An arginine projected from a strand at the heart of the site, a long, positively charged side chain between two small alanines. It belonged to the target, a ChsH2 C-terminal OB-fold domain-containing protein from Mycobacteriales. The binder was a 93-residue miniprotein. No experiment stood behind the structures or binding outcomes described here; all were predictions.

The target sequence was: MSMSSAEPALYQVDSRGVPILYGARDSTGFVSFPYQGAGSLLTGEDGTALRRVRLSGRGRIVARATVHRHPAGDIAVPFTVASIVLEEGPLVRGILAGAGYGAVGDNVRATTVAVPESGNTVCELRFEVVSEEGPR

The starting binder was: HRPLDNFFRQALAYFLLIQEAQQYQKDGDYKVDYEFNKKEIIERLQKEIDKVKNEDLKELIRKFIKFLEQMDENKPPPDAEKLEKLLEKLEKF

This is the structural model for those sequences.
Amino acid sequence: MSMSSAEPALYQVDSRGVPILYGARDSTGFVSFPYQGAGSLLTGEDGTALRRVRLSGRGRIVARATVHRHPAGDIAVPFTVASIVLEEGPLVRGILAGAGYGAVGDNVRATTVAVPESGNTVCELRFEVVSEEGPR
Amino acid sequence: HRPLDNFFRQALAYFLLIQEAQQYQKDGDYKVDYEFNKKEIIERLQKEIDKVKNEDLKELIRKFIKFLEQMDENKPPPDAEKLEKLLEKLEKF
């Protein structure tokens, strides 16, 4: 069973459906998202090559909007759109996983929701609130 | 092409989403609640200005910061026309 990203320009998925996010790091250490030069050389604002970096997918919610009613009848409610600062710096927008719960300040991790399609699984990007991880 | 102003563009898009939803709530077509961290968003925008070389773009970001500074985090943004004008100017870049 193959798994594919619903938005391959933004993220890839591994064989288990775990999202893989790539960003671009410039010579000053600034990181942007997404990395748009898959297989191509990108240059920064000063003409130097940008490095592709795999992002952790972890971040913090800095803004959210929860939609409880929507005029389009085919959209399931409620759902939450969040603005998330990734730990590497970029701001991304994403839908929260599960029942759409999440508060500003919560830590999140990128995940996917699988949607089966004709022998394939299409993985849609979500962010889920992360339980605290203790020492191992 | 746009790495240094990515945070600004995403923050503006969020507030325009809120304004659009607020406008439609009066007609009963939407119901949205929202929350944001004004201090953190402003701090991140101030860091973005330091990296931007285009003076016209810096001025747009400064105007957006002033807009955010005057907002009440517990109330919706009051002035969609200001946000739309900022977006229109930003698209020239």

The arginine was the target's Arg64. In the starting model, a short binder strand paired with the target's backbone at Val62, Arg64 and Thr66, while the binder's first and second helices covered neighbouring surfaces. Each mutant was made from the best design so far and compared with it.

## Serine at position 35

Serine in place of Glu35, applied to the starting binder, yielded a far looser predicted binder. The glutamate, on the binder's strand, had formed a salt bridge and backbone hydrogen bonding with the target's Arg64, and had also reached target Val104. Serine is too short and uncharged to make that bridge. The mutant could not be placed reliably on the target, however, so its contacts were unknown.

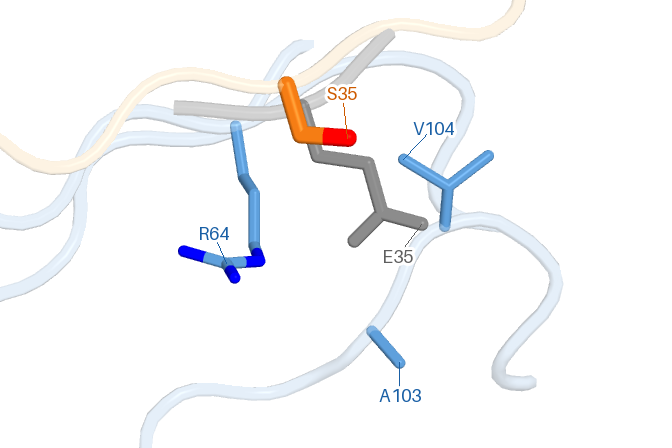
Serine in place of Glu35 near target Arg64 and Val104, with the old side chain gray, the new one orange and the target's residues blue. Dashes in these pictures mark polar contacts in a single prediction; the discussion ignores those that don't recur across predictions.

## Positions 7 and 51

By the model's reckoning, the mutant with leucine in place of Phe7 and phenylalanine in place of Lys51 bound about as well as the starting design. Position 7, in the first helix, still rested on the target's Leu91, and position 51, in the second, on its Phe30. Both newcomers offered nonpolar surface to existing nonpolar partners. The pair was not kept.

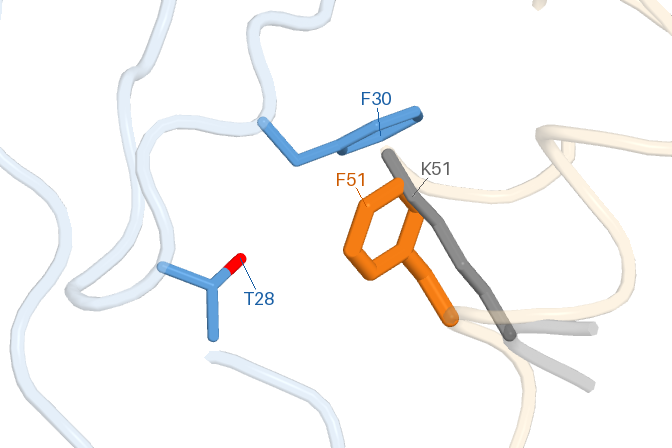
Phenylalanine in place of Lys51, with target Thr28 and Phe30.

## Phenylalanine at position 14

As for phenylalanine in place of Tyr14, the binder ended up binding better in the prediction. This first-helix ring gave up its hydrogen bond to the backbone of target Arg64, but stayed against Ala63 and Arg64 and added Ala65. A plain ring probably suited these small, nonpolar alanines better than one bearing a hydroxyl. Elsewhere, binder Arg2 gained a salt bridge with target Glu45, and binder Ile41 met target Val62. The swap was carried forward.

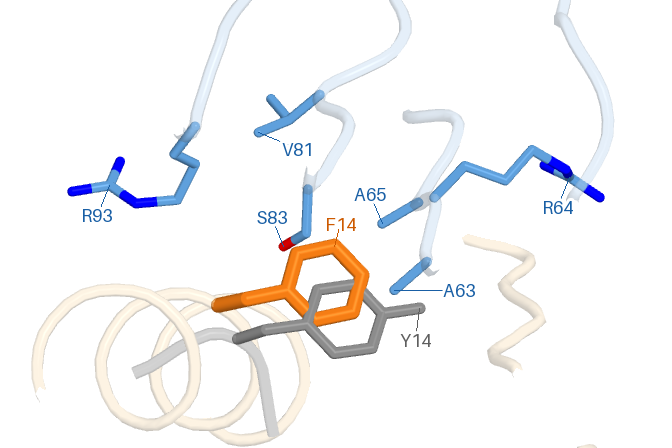
Phenylalanine in place of Tyr14, with target Ala63, Arg64, Ala65 and Arg93.

## Serine at position 6

Serine in place of Asn6 yielded a binder computed to be roughly equivalent to the best design so far. The asparagine, in the first helix, had hydrogen-bonded to the backbone of target Phe33, which the shorter serine only grazed. That bond appeared dispensable, though Asn6 was retained.

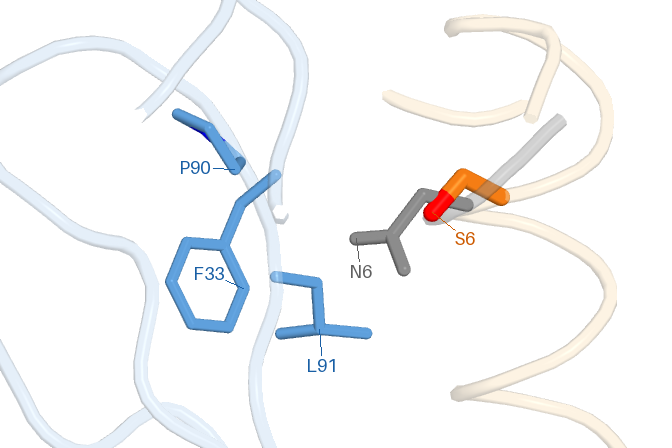
Serine in place of Asn6, with target Phe33, Pro90 and Leu91.

## Glutamine at position 33

The model judged glutamine in place of Asp33 to give a far weaker binder. This strand position kept its hydrogen bonds to the target's Thr66 backbone and His68, but the neutral amide could not reproduce the salt bridge to Arg64. More distant contacts with target Glu45, Arg93 and Pro71 also disappeared, so the cost may have extended beyond one charge pair. Asp33 stayed.

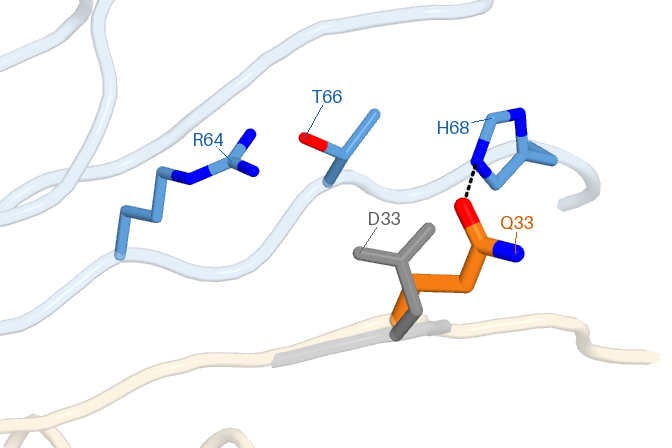
Glutamine in place of Asp33, with target Arg64, Thr66 and His68.

## Arginine at position 35

With arginine in place of Glu35, the binder ended up with worse predicted binding. The backbone pairing with target Arg64 survived, but the contact with target Val104 went, and the salt bridge gave way to positive charges lying side by side. Repulsion plausibly contributed, and the swap was dropped.

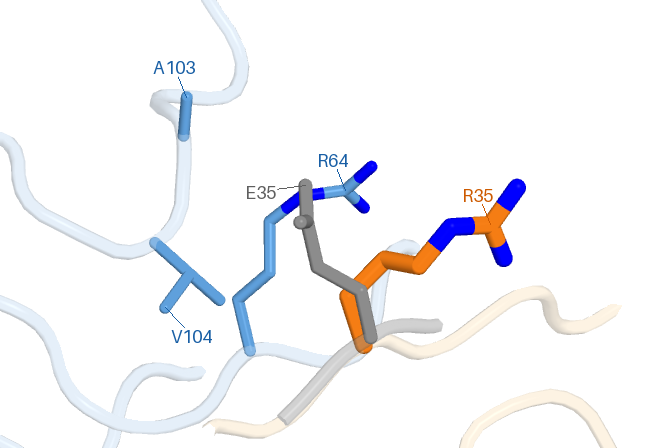
Arginine in place of Glu35, with target Arg64, Ala103 and Val104.

## Tyrosine at position 4

Tyrosine in place of Leu4 yielded a binder modelled as about equal to the best design so far. By this stage the leucine, in the N-terminal loop, only brushed target Phe30, so there was little to lose. The larger ring found no lasting partner, and binder Arg2 lost its bridge to target Glu45. Leu4 was retained.

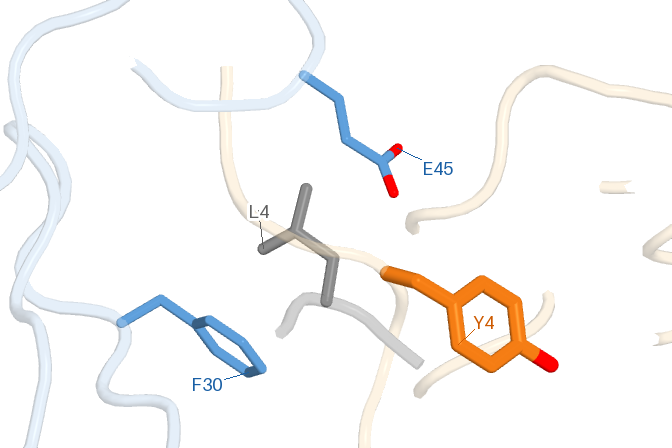
Tyrosine in place of Leu4, with target Phe30 and Glu45.

## Lysine at position 2

By the model's reckoning, lysine in place of Arg2 gave about as good a binder as before. Although still positive, this loop residue no longer bridged to target Glu45 or held any other steady contact. Exposed salt bridges on flexible ends often contribute little, and this one seemed no exception. Arg2 remained.

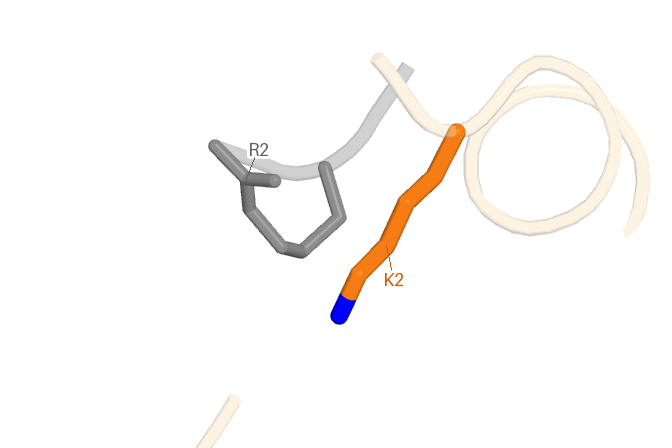
Lysine in place of Arg2, with the old binder laid onto the new pose and no target residue near enough to draw.

## Tryptophan at position 35

As for tryptophan in place of Glu35, predicted binding ended up far worse. The residue still paired with and lay against target Arg64, but made no salt bridge and no longer touched target Val104. Binder Asp33 lost its own bridge to Arg64 as well. Aromatic rings can stack favorably on arginine, yet this one apparently did not make up for those losses, and it was discarded.

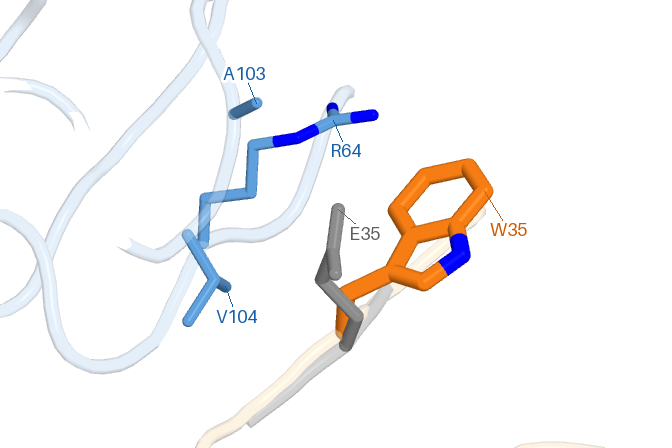
Tryptophan in place of Glu35, with target Arg64, Ala103 and Val104.

## Arginine at position 34

Arginine in place of Tyr34 yielded a looser binder in the calculation. The tyrosine, on the binder's strand, had rested on target Ala65, whereas the arginine merely skimmed Ala65 and Arg64. A flexible, positive chain was probably a poor substitute for a ring beside an alanine and another arginine. The swap was not kept.

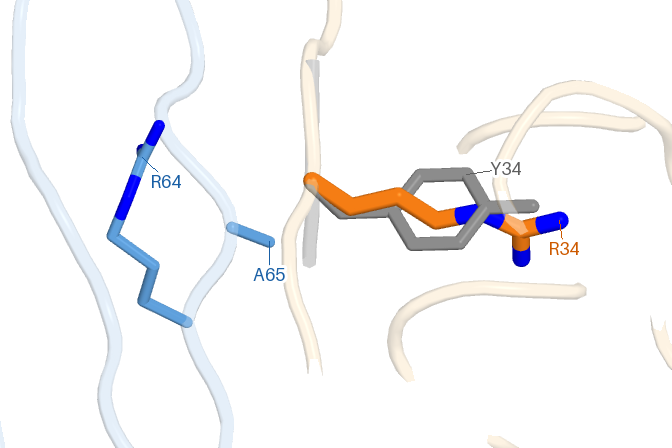
Arginine in place of Tyr34, with target Arg64 and Ala65.

## Serine at position 35, with Phe14

The model reckoned serine in place of Glu35, now on the Phe14 design, a weaker binder than the best design so far. Backbone pairing with target Arg64 remained, but the salt bridge and the packing against Arg64 and Val104 were gone, as was binder Arg2's bridge to target Glu45. Nothing evidently replaced them, and Glu35 stayed.

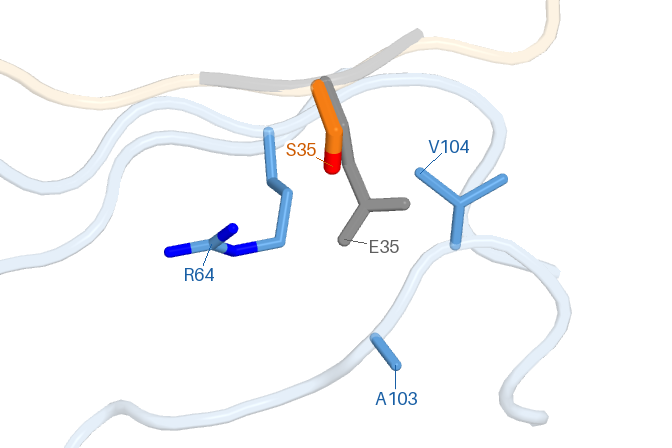
Serine in place of Glu35, with target Arg64, Ala103 and Val104.

## Positions 35 and 51

With proline in place of Glu35 and tyrosine in place of Lys51, the binder ended up far worse in predicted binding. No trustworthy arrangement of the complex emerged. Proline lacks the backbone amide hydrogen used in strand pairing, so it may have disrupted the join at target Arg64. Its effect could not be separated from that of the tyrosine, at a position that had faced target Phe30. Neither was kept.

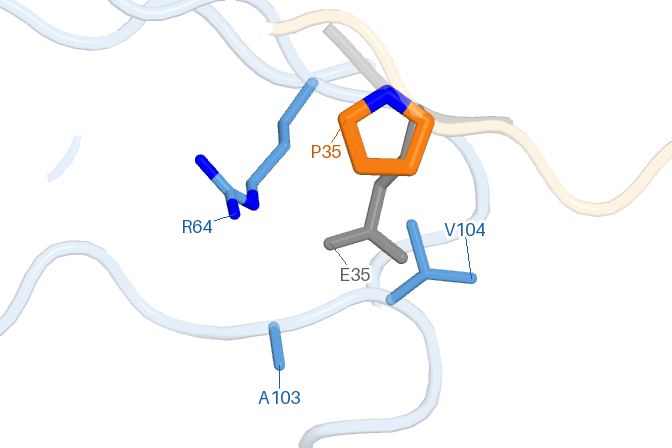
Proline in place of Glu35, with target Arg64, Ala103 and Val104.

## Positions 4 and 35

Valine in place of Leu4 and serine in place of Glu35, applied together, yielded a tighter predicted binder. Valine settled on target Phe30, which leucine had scarcely reached, while serine again kept only the backbone pairing with target Arg64. Binder Pro3 gained contact with target Ser32, and binder Tyr24 met target Pro71 as nearby loop contacts rearranged.

Serine alone had been unfavorable on this same design, which pointed to the valine or the combination, although valine was never tried alone. Both swaps were carried forward.

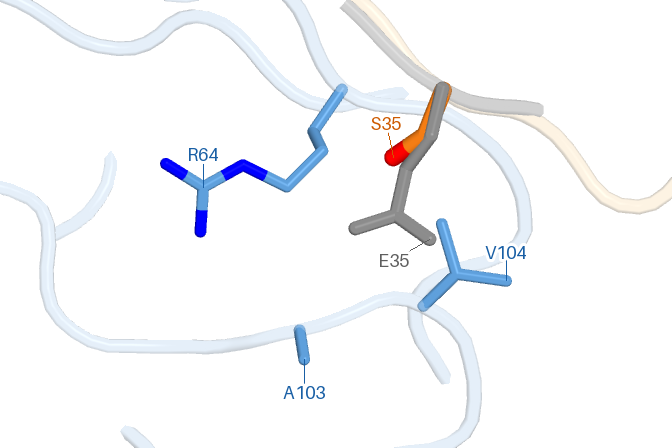
Serine in place of Glu35, with target Arg64, Ala103 and Val104.

## Phenylalanine at position 34

By the model's reckoning, phenylalanine in place of Tyr34 made a stronger binder than the best design so far. Local contacts did not explain this, since the ring only skimmed target Ala65 and Arg64, much as arginine had. It may instead have altered how the binder packed and sat. Binder Gln25 gained hydrogen bonds to the backbone of target His68 and Arg69, and binder Leu17 moved from target Val81 to Arg93, while binder Asn6 and Gln10 lost hydrogen bonds. The swap was carried forward.

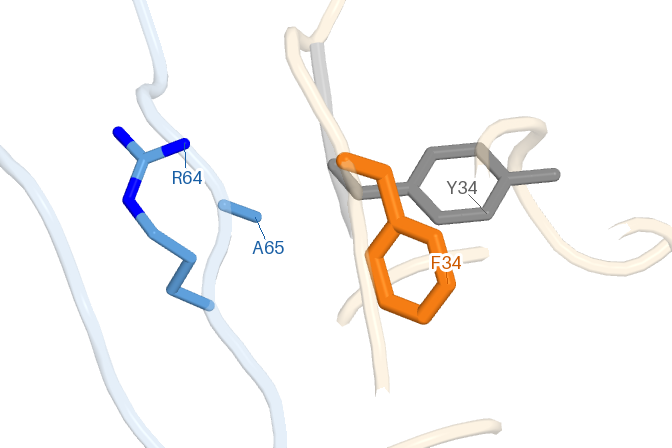
Phenylalanine in place of Tyr34, with target Arg64 and Ala65.

## Tryptophan at position 3

As for tryptophan in place of Pro3, the modelled binding ended up worse. The proline, in the N-terminal loop, had nestled among target Asp26, Phe30, Ser32 and Leu50. Tryptophan added a hydrogen bond to Asp26 but left Ser32, and the recently gained contacts of binder Leu17 and Gln25 vanished. Its bulk may have unsettled the wider fit. Pro3 stayed.

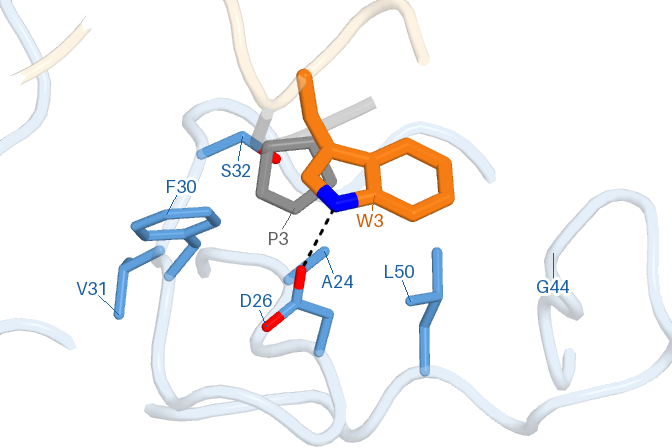
Tryptophan in place of Pro3, with target Asp26, Phe30, Ser32 and Leu50.

## Arginine at position 31

Arginine in place of Lys31 yielded a binder predicted to be on a par with the best design so far. In the loop before the binder's strand, lysine had only glanced off target His68, and arginine did little more with His68 and Thr66. The swap preserved the charge at a marginal position and was not adopted.

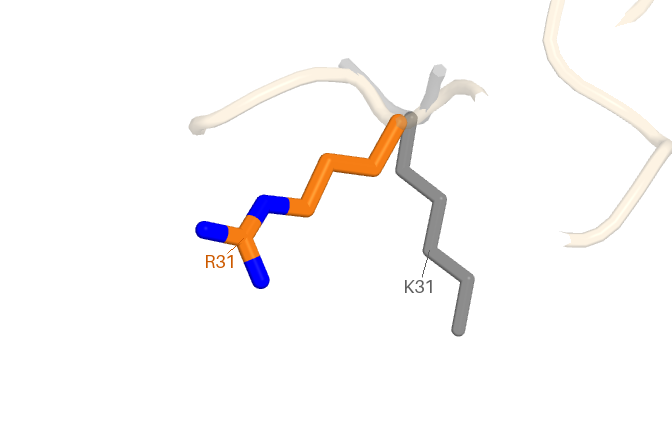
Arginine in place of Lys31, with no target residue near enough to draw.

## Positions 14 and 51

The model rated the mutant with arginine in place of Phe14 and tyrosine in place of Lys51 a far weaker binder. Phe14 had by now spread across target Ala63, Val81, Ala82, Ser83 and Arg93. Arginine kept only Arg93, a like charge, and binder Gln25 lost its hydrogen bonds. Tyrosine still met target Phe30. Position 14 was thus the likelier cause, though neither swap was isolated. Both were dropped.

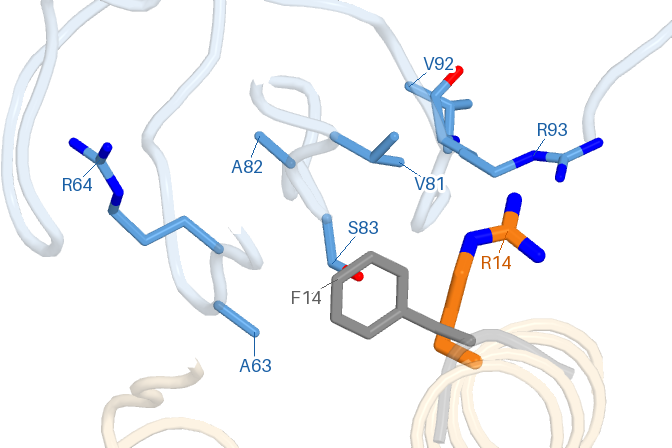
Arginine in place of Phe14, with target Ala63, Val81, Ala82, Ser83 and Arg93.

## Positions 4 and 11

With isoleucine in place of Val4 and leucine in place of Ala11, the binder ended up binding worse in the model. Isoleucine lost valine's hold on target Phe30, whereas leucine, in the first helix, pressed on target Leu91, which alanine had hardly reached. Binder Arg44 also left target Val85. Extra nonpolar bulk did not ensure a better fit, but the responsible swap was unclear. Neither was kept.

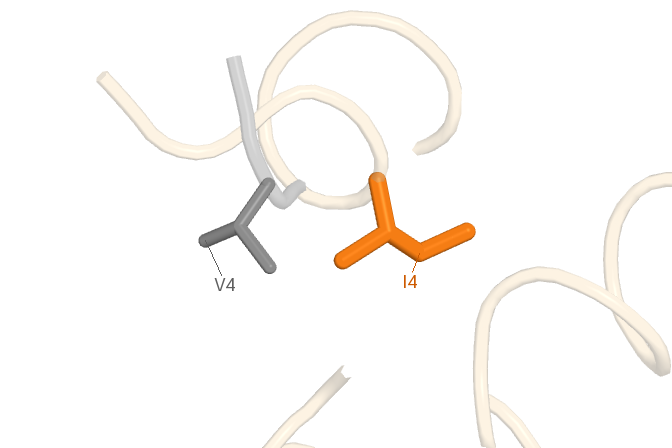
Isoleucine in place of Val4, with the old binder laid onto the new pose and no target residue near enough to draw.

## Positions 10 and 33

Phenylalanine in place of Gln10 and leucine in place of Asp33 yielded a far looser predicted binder. Position 10, in the first helix, stayed on target Leu91, and leucine kept the backbone pairing with target Thr66 while adding contact with His68. Yet the binder shifted, pulling its Phe7 off target Leu91 and its Phe14 off target Val81 and Ala82. Asp33 had already lost its salt bridge in the parent design, so that bond could not explain the result. The displacement might have, but either swap could have caused it. Both were rejected.

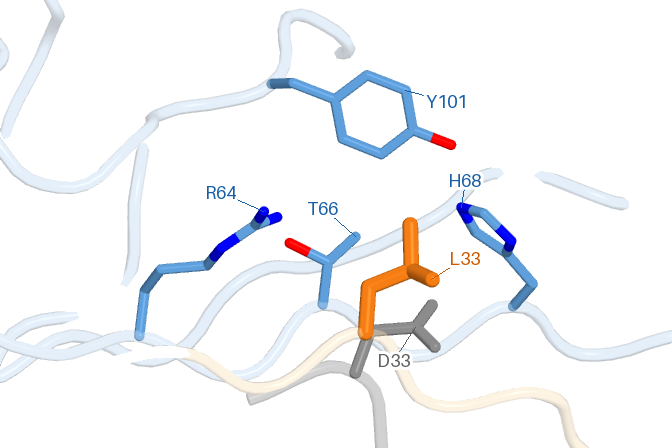
Leucine in place of Asp33, with target Arg64, Thr66 and His68.

## What the predictions favored

The best design overall carried valine in place of Leu4, phenylalanine in place of both Tyr14 and Tyr34, and serine in place of Glu35. It was predicted to bind far better than the starting design, with a confidently modelled interface.

Its sequence was: HRPVDNFFRQALAFFLLIQEAQQYQKDGDYKVDFSFNKKEIIERLQKEIDKVKNEDLKELIRKFIKFLEQMDENKPPPDAEKLEKLLEKLEKF

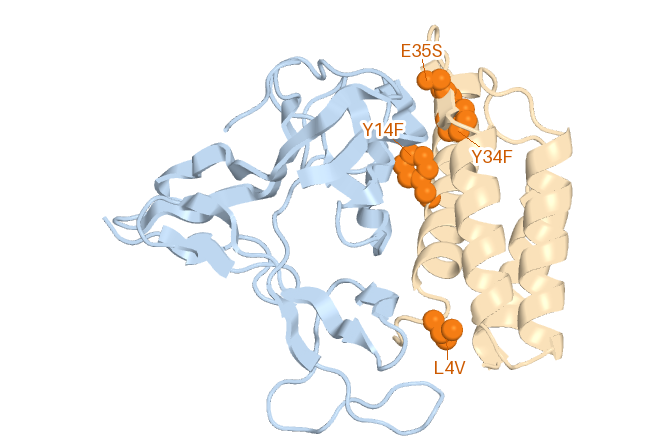
The final complex, with the target pale blue, the binder pale orange and the side chains that differ from the start as orange spheres.

The predictions favored a binder whose strand paired, through positions 33, 35 and 37, with the backbone of target Thr66, Arg64 and Val62. Aspartate was preferred at 33, and phenylalanine at 34. At 35, glutamate beat every lone replacement, and serine was favored only in company with Val4, so a salt bridge to Arg64 appeared useful but not essential.

Around that strand, the models favored a plain aromatic ring at binder position 14, over the target's Ala63 and Val81, and compact Pro3 and Val4 against target Phe30. The final interface also included binder Phe7 and Gln10 on target Leu91, Gln25 bonded to the backbone of target His68 and Arg69, and an untested salt bridge from Glu40 to target Arg60. Binder positions 2, 6 and 31 tolerated the modest swaps tried.

The predictions disfavored arginine at 34 or 35, near the target's Arg64, tryptophan at 3 or 35, and glutamine at 33. On the weaker evidence of paired swaps, they also argued against proline in the binder's strand and a positive charge at 14, facing the target's Arg93.